Client: The target is a putative pre-16S rRNA nuclease, with this sequence: MRLLALDVGERRIGLASGVAEVGTALPAGVLQRTRLAQDIRAVLDAARQRQSDVIVVGIPYLDGGEESSQTKQVRGFVRALRRETTLPVHVVDEAFTSVEAEGLLRDAGLQPSRDRGAVDEAAAVLILRRFLDARSET

The binder is a nanobody, and its starting sequence is: EVQLVESGGGLVQAGGSLRLSCAASGFIDDSDQMGWYRQAPGKQRVVVASINEGDKTYYPDSVKGRFTISRDNAKNTVYLQMNSLKPEDTAVYYCAKNDGLFHPEEHWGQGTQVTVSS

Co-folded model of the target and the binder:
């Protein structure tokens, strides 16, 4: 089962890809945001090119599961995405994924402030790993 | 609170057919994303069928042409017709529901065992 995970930000969408049977989760690029309809098309083109079976989207809930304006924007993105694809679209709580992503890059000797695309991709990798870990425990 | 109950699993010879059912305690409507997943021992749970708004369906290549998902919203039930079964299809089969309201909650059944003998 091939997966594409999304870290949907205001300016960029971080991508990660993986194979559930192997348990892989790897950076898969960054898309620059434009308009919603074009952004959806770009994501679906990426999923098609990678022969993805599943899309996973991180939802940035606040502490305690409360919704911010960013939470609502990403939910609107998920709704639009589900209308334009036959692929199953799953969601994951992405609390603290950007902080974790920056930490992982620093531990690898990289400077997150100089490579914002790498942070976005690393956050997408963490989203994908959360999805896979939650399903491997059953 | 939604509960999903799978049934129709069992032992079948290779080349045989089974029809799985998933009964929901709550409403299923056209906006719900429903799916069938399977998990073999020590493996990840993987999608085998999905049905979205407008009865749009998705199947991975491993089951395409052999498996058919359908739903009957009047009965709050989702079906998986499995034809030309192979030993590789042996797994626990799970039904899943994602709300059309975009809540982060996923609802899963307890699973039904399908065993395909050679």
């Amino acid at each position: 089962m091939r997966l594409l995970a999304l870290d949907v930000g205001e300016r960029r969408i971080g991508l990660a890809s993986g194979v559930a049977e192997v348990g892989t989760a790897l950076p898969a690029g960054v898309l620059q945001r434009t308009r919603l309809a074009q952004d959806i098309r770009a994501v679906l083109d990426a999923a098609r090119q990678r022969q993805s079976d599943v899309i996973v989207v991180g939802i940035p809930y606040l502490d305690g599961g409360e919704e911010s304006s960013q939470t609502k924007q990403v939910r609107g993105f998920v709704r639009a995405l589900r209308r334009e694809t036959t692929l199953p679209v799953h969601v994951v709580d992405e609390a603290f994924t950007s902080v974790e992503a920056e930490g992982l890059l620093r531990d690898a000797g990289l400077q997150p402030s100089r490579d914002r695309g790498a942070v976005d991709e690393a956050a997408a990798v963490l989203i994908l790993r959360r999805f896979l870990d939650a399903r491997s425990e059953t | 609170e939604v509960q999903l109950v799978e049934s129709g699993g069992g032992l079948v010879q290779a080349g045989g057919s089974l029809r799985l059912s998933c009964a929901a305690s709550g409403f299923i409507d056209d906006s719900d994303q429903m799916g069938w997943y399977r998990q073999a021992p020590g493996k990840q749970r993987v999608v085998v069928a999905s049905i979205n708004e407008g009865d749009k369906t998705y199947y991975p290549d491993s089951v395409k042409g052999r498996f058919t998902i359908s739903r009957d919203n009047a009965k709050n039930t989702v079906y998986l017709q499995m034809n030309s079964l192979k030993p590789e299809d042996t797994a626990v089969y799970y039904c899943a529901k994602n709300d059309g309201l975009f809540h982060p909650e996923e609802h899963w059944g307890q699973g039904t065992q399908v065993t395909v003998s050679s």

Where does it sit?

Consultant: It lies against the target strand carrying H90 and the preceding loop, T85 to P88, flanked by D53 and the helical residues R82 and R135. Numbering is sequential along each chain, not by an antibody scheme. All structures here, and all effects on binding, are computed rather than measured.

Client: In the first trial, would N52I hurt how this binder sticks to the target?

Consultant: Yes, it's predicted to hurt badly. N52, in the binder's CDR2 loop, hydrogen-bonds to the backbone of target T85 and T86. Isoleucine's side chain cannot do that, which may be why the variant has no reliable placement. The starting design remains the incumbent, the best so far, on which the next trial builds.

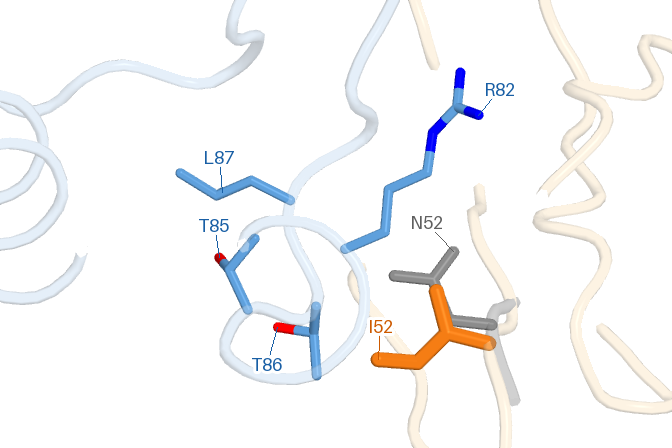
N52I beside target R82, T85, T86 and L87, with the old side chain gray, the new one orange and target residues blue. In every panel, a dashed line is a polar contact in that particular model; the text follows the consensus of the predictions, so the two can differ.

Client: Does binding rise after Y58N with E106D?

Consultant: No, predicted binding falls steeply. Binder Y58, in CDR2, hydrogen-bonds to target D53 and rests against it and T86 to P88. Binder E106, in CDR3, hydrogen-bonds to target H90 and forms a salt bridge with R135. Both replacements are shorter and may not reach, but the complex is uncertain and the blame cannot be divided.

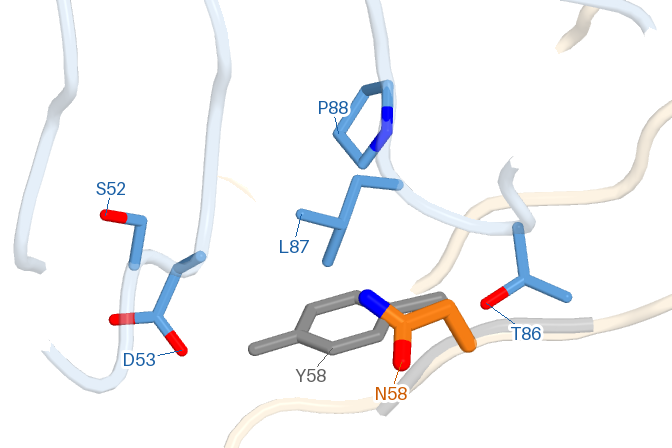
Y58N laid onto the earlier design's pose, near target D53, T86, L87 and P88.

Client: Explain what D99E does to binding.

Consultant: It impairs predicted binding, and the binder's position becomes uncertain. D99, in CDR3, bonds to target R82 through its own backbone. Glutamate keeps both that backbone and the charge, so the contacts don't explain the loss.

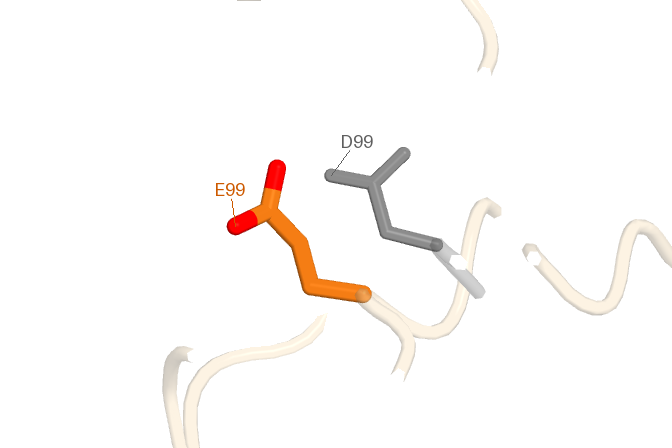
D99E, with no target residue close enough to be drawn.

Client: Would H103L with P104L hurt the binder's hold?

Consultant: No, it should help, actually. In CDR3, H103 only grazes target V91, whereas L103 nestles against I59, R75, V78 and V91. Binder L104 keeps proline's contact with target Y61 and adds V92 and D93, although binder E106 loses its packing against H90. The leucines plausibly cover this largely nonpolar patch better, but neither can take sole credit. Both carry forward in the new incumbent.

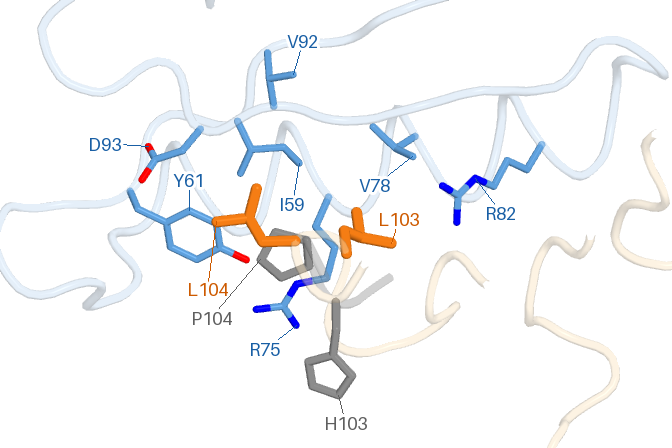
H103L and P104L among target I59, Y61, R75, V78, V92 and D93.

Client: Determine whether binding rises after Y58W with L104M.

Consultant: No, it is predicted to fall sharply. Binder W58 keeps tyrosine's packing partners but loses the hydrogen bond to target D53. Binder M104 adds contact with target I59 and V91, and binder N98 gains a hydrogen bond to H90. The lost bond may matter, but the contacts alone don't account for so large a drop. Neither change is kept.

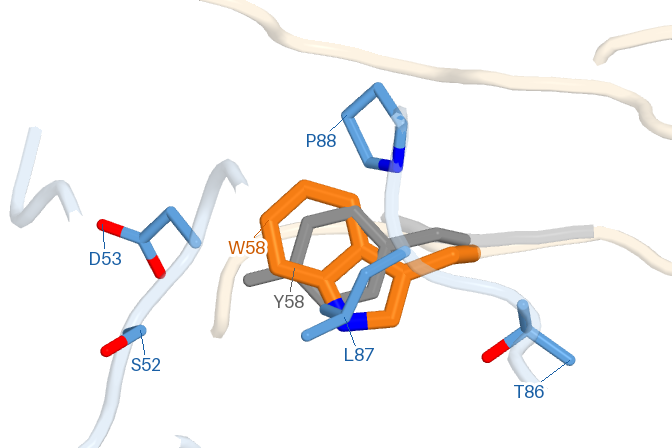
Y58W beside target D53, T86, L87 and P88.

Client: What does Y58L alone do to binding?

Consultant: It greatly impairs modelled binding, leaving no dependable arrangement. Leucine is hydrophobic, but lacks the hydroxyl to bond with target D53 and the broad ring to lie against T86 to P88. Nonpolar character alone seems insufficient here.

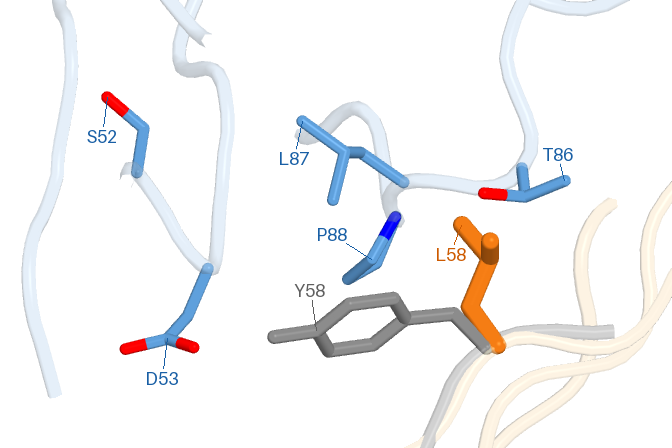
Y58L overlaid on the earlier pose, with target D53, T86, L87 and P88.

Client: Would S50I with K56R hurt?

Consultant: Yes, it's predicted to hurt a great deal. In CDR2, S50 sits against target P88, while K56 hydrogen-bonds to the backbone of target R83 and touches T86. The variant cannot be placed with confidence. Branched isoleucine may crowd the proline, though arginine, with lysine's charge but a different shape, could also contribute.

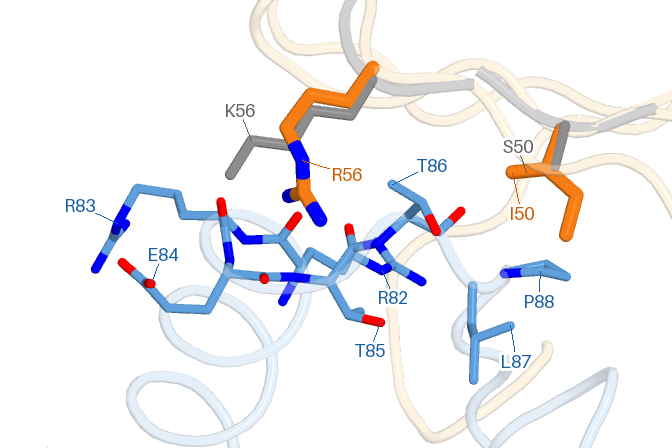
S50I and K56R laid onto the earlier pose, along target R82 to P88.

Client: Does binding rise after S50K?

Consultant: No, computed binding falls a long way, with no trustworthy fit. This trial isolates binder position 50, putting a long, charged side chain where a small serine meets target P88. There is probably too little room, or no partner for the charge.

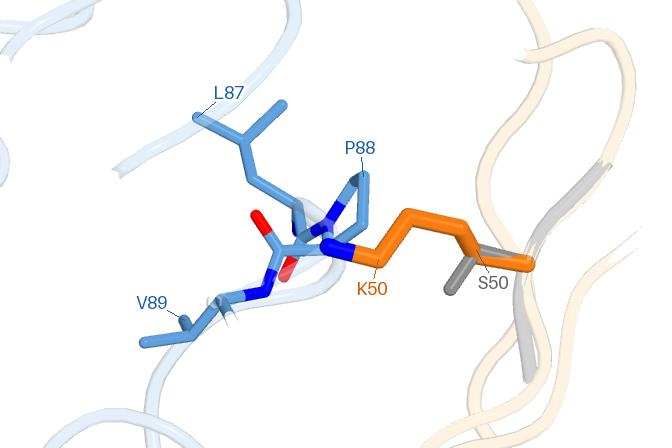
S50K superimposed on the earlier pose, beside target L87, P88 and V89.

Client: Explain what Q33Y does to binding.

Consultant: It is expected to impair binding severely. In the incumbent, Q33 of CDR1 touches target R82, P88 and V89 and hydrogen-bonds to the V89 backbone. A rigid, bulky tyrosine may be unable to mimic that flexible amide, though its own contacts are too uncertain to describe.

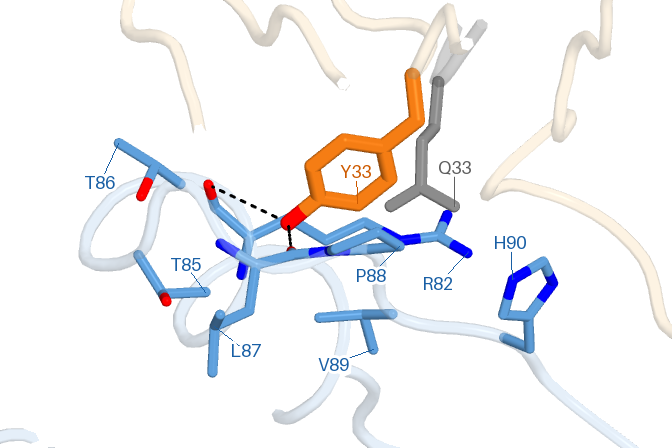
Q33Y near target R82, P88, V89 and H90.

Client: Would Y58Q with D99E hurt how it sticks?

Consultant: Yes, it's predicted to hurt badly, and no convincing complex emerges. Binder D99 now only brushes target R82, while Y58 still engages D53 and the T86 to P88 loop. Losing the ring is a plausible cause, but D99E is also unfavorable alone in the starting design, so both may contribute.

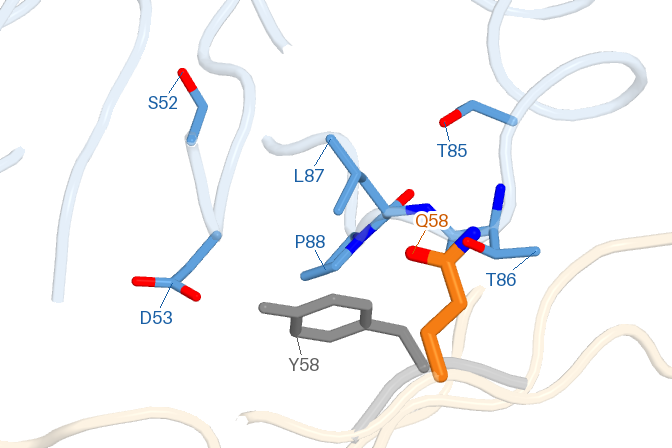
Y58Q laid onto the earlier pose, near target D53 and T85 to P88.

Client: Determine whether binding rises after Y58N by itself.

Consultant: No, it falls steeply in the prediction, and the binder has no settled position. Asparagine can form hydrogen bonds, but is probably too short to reach target D53 while covering the neighboring loop as tyrosine does.

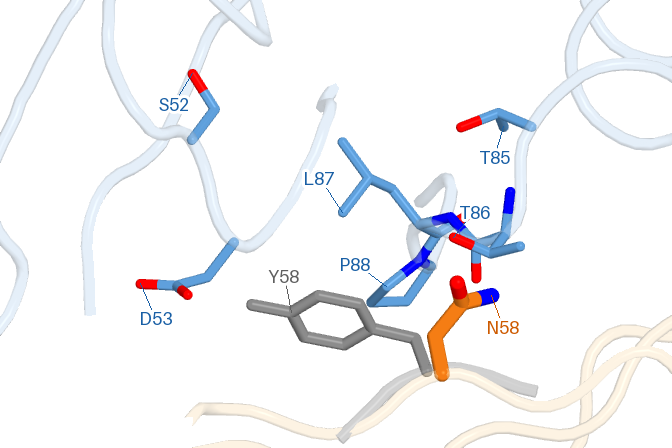
Y58N overlaid on the earlier pose, with target S52, D53 and T85 to P88.

Client: What does E106N do to binding?

Consultant: It strongly impairs predicted binding. Binder E106 links target H90 and R135 through a hydrogen bond and a salt bridge. Asparagine is shorter and neutral, so either reach or charge could be responsible, and the modelled complex is too doubtful to say which.

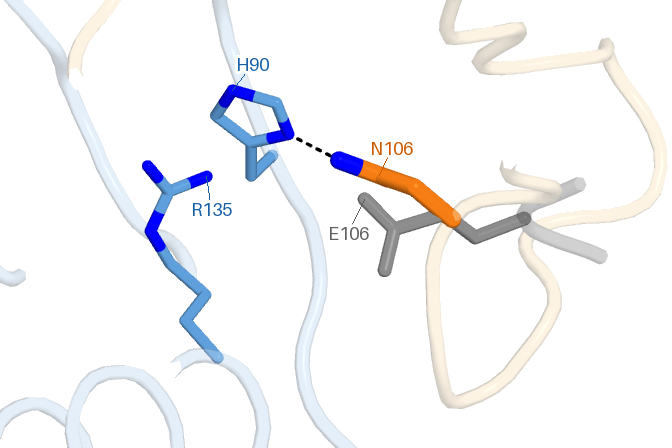
E106N beside target H90 and R135.

Client: Would S50M with K56T hurt the binder's hold?

Consultant: Yes, it should hurt considerably, and the variant has no reliable placement. Methionine adds bulk near target P88, while threonine may not reach the R83 backbone as lysine does. Crowding would fit the other changes at binder position 50, but this pair doesn't isolate it.

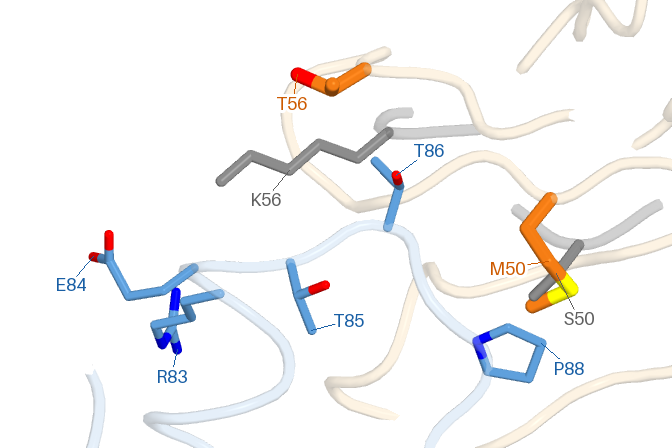
S50M and K56T near target R83, T85, T86 and P88.

Client: Does binding rise after G100L with E106W?

Consultant: No, predicted binding falls sharply, with no credible fit. G100, in CDR3, only skims target R79 and R82, but glycine may permit a loop shape that leucine resists. Tryptophan meanwhile removes the carboxylate that engages target H90 and R135. Either could be costly.

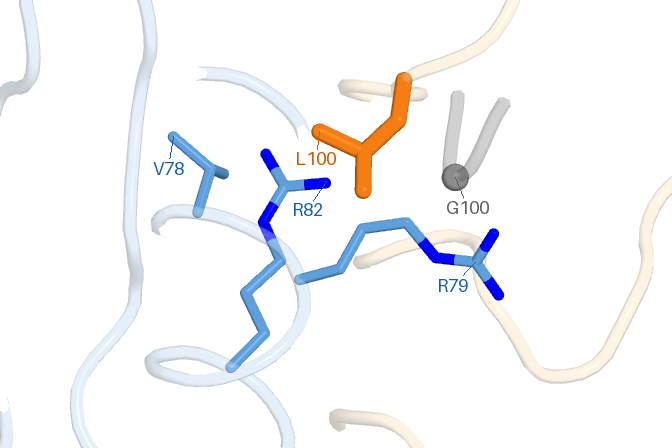
G100L laid onto the earlier pose, beside target V78, R79 and R82.

Client: Explain what N98L does to binding.

Consultant: It greatly enhances predicted binding. N98, in CDR3, makes only glancing contact with target R82 and H90, whereas L98 lies against H90. Binder Q33 also gains a hydrogen bond to the target's L87 backbone, although binder K56 and Y58 lose packing with T86 and P88, respectively. Leucine likely offers the histidine ring a better surface without burying an underused amide. This variant becomes the incumbent.

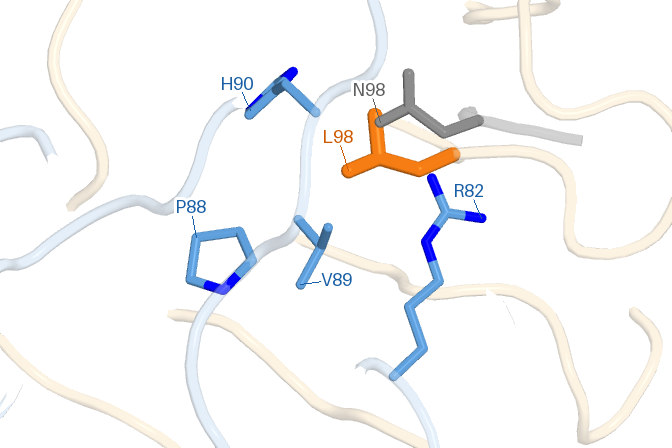
N98L among target R82, P88, V89 and H90.

Client: Would N52T with Y58R hurt?

Consultant: Yes, it's predicted to hurt severely, leaving the complex uncertain. Binder N52 now bonds to the backbone of target T85, T86 and L87, a network threonine probably cannot match. Arginine might pair with target D53, but may not reproduce tyrosine's fit against T86 and L87. Their effects cannot be separated, and neither is kept.

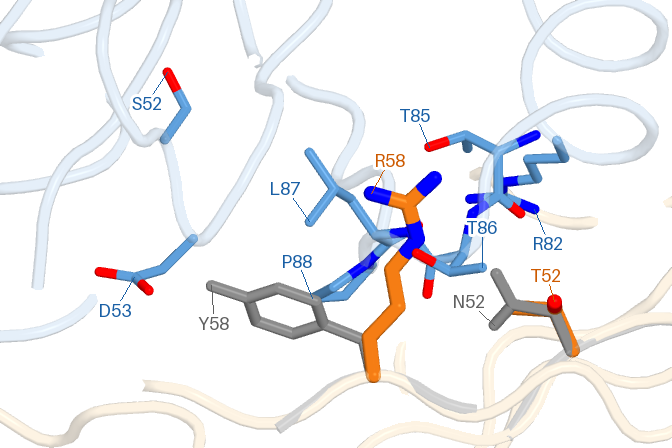
N52T and Y58R laid onto the earlier pose, near target D53, R82 and T85 to P88.

Client: Which design ranks best overall?

Consultant: The one carrying N98L, H103L and P104L, which ranks far above the start and has a confidently predicted interface. Its sequence is: EVQLVESGGGLVQAGGSLRLSCAASGFIDDSDQMGWYRQAPGKQRVVVASINEGDKTYYPDSVKGRFTISRDNAKNTVYLQMNSLKPEDTAVYYCAKLDGLFLLEEHWGQGTQVTVSS

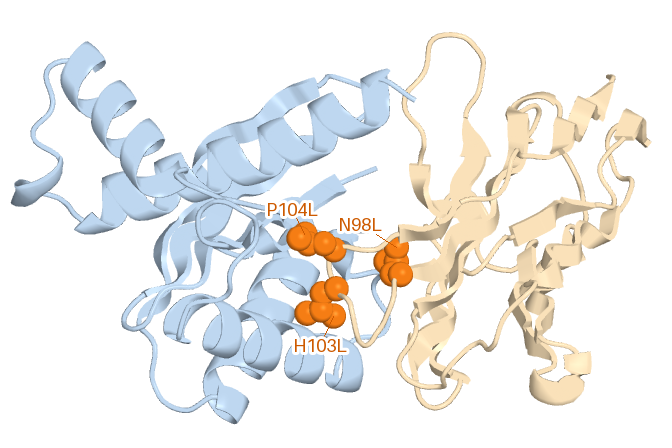
The whole final complex, with the target pale blue, the binder pale orange and side chains that differ from the start as orange spheres.

Client: What does this target want from a binder?

Consultant: The predictions favor nonpolar packing from CDR3 alongside precisely placed hydrogen bonds. Leucine suits binder position 98, against target H90. Leucines at 103 and 104, supported only as a pair, cover target R75, V78, Y61 and V91 to D93.

They also favor keeping the amides of binder Q33 and N52 for the target backbone, tyrosine at 58 for target D53 and the nearby loop, a small serine at 50 beside target P88, and glutamate at 106 for target H90. In the binder framework, Y37 bonds to target H90, and V46 and V47 touch target M1, though no trial tests them.

They disfavor bulk at binder positions 33 and 50, isoleucine at 52, glutamate at 99, and replacing Y58 or E106. Changes at binder K56 and G100 come only in losing pairs, so their own roles remain open. Overall, the predictions favor adding hydrophobic surface where contact is sparse while preserving the side chains that already form hydrogen bonds.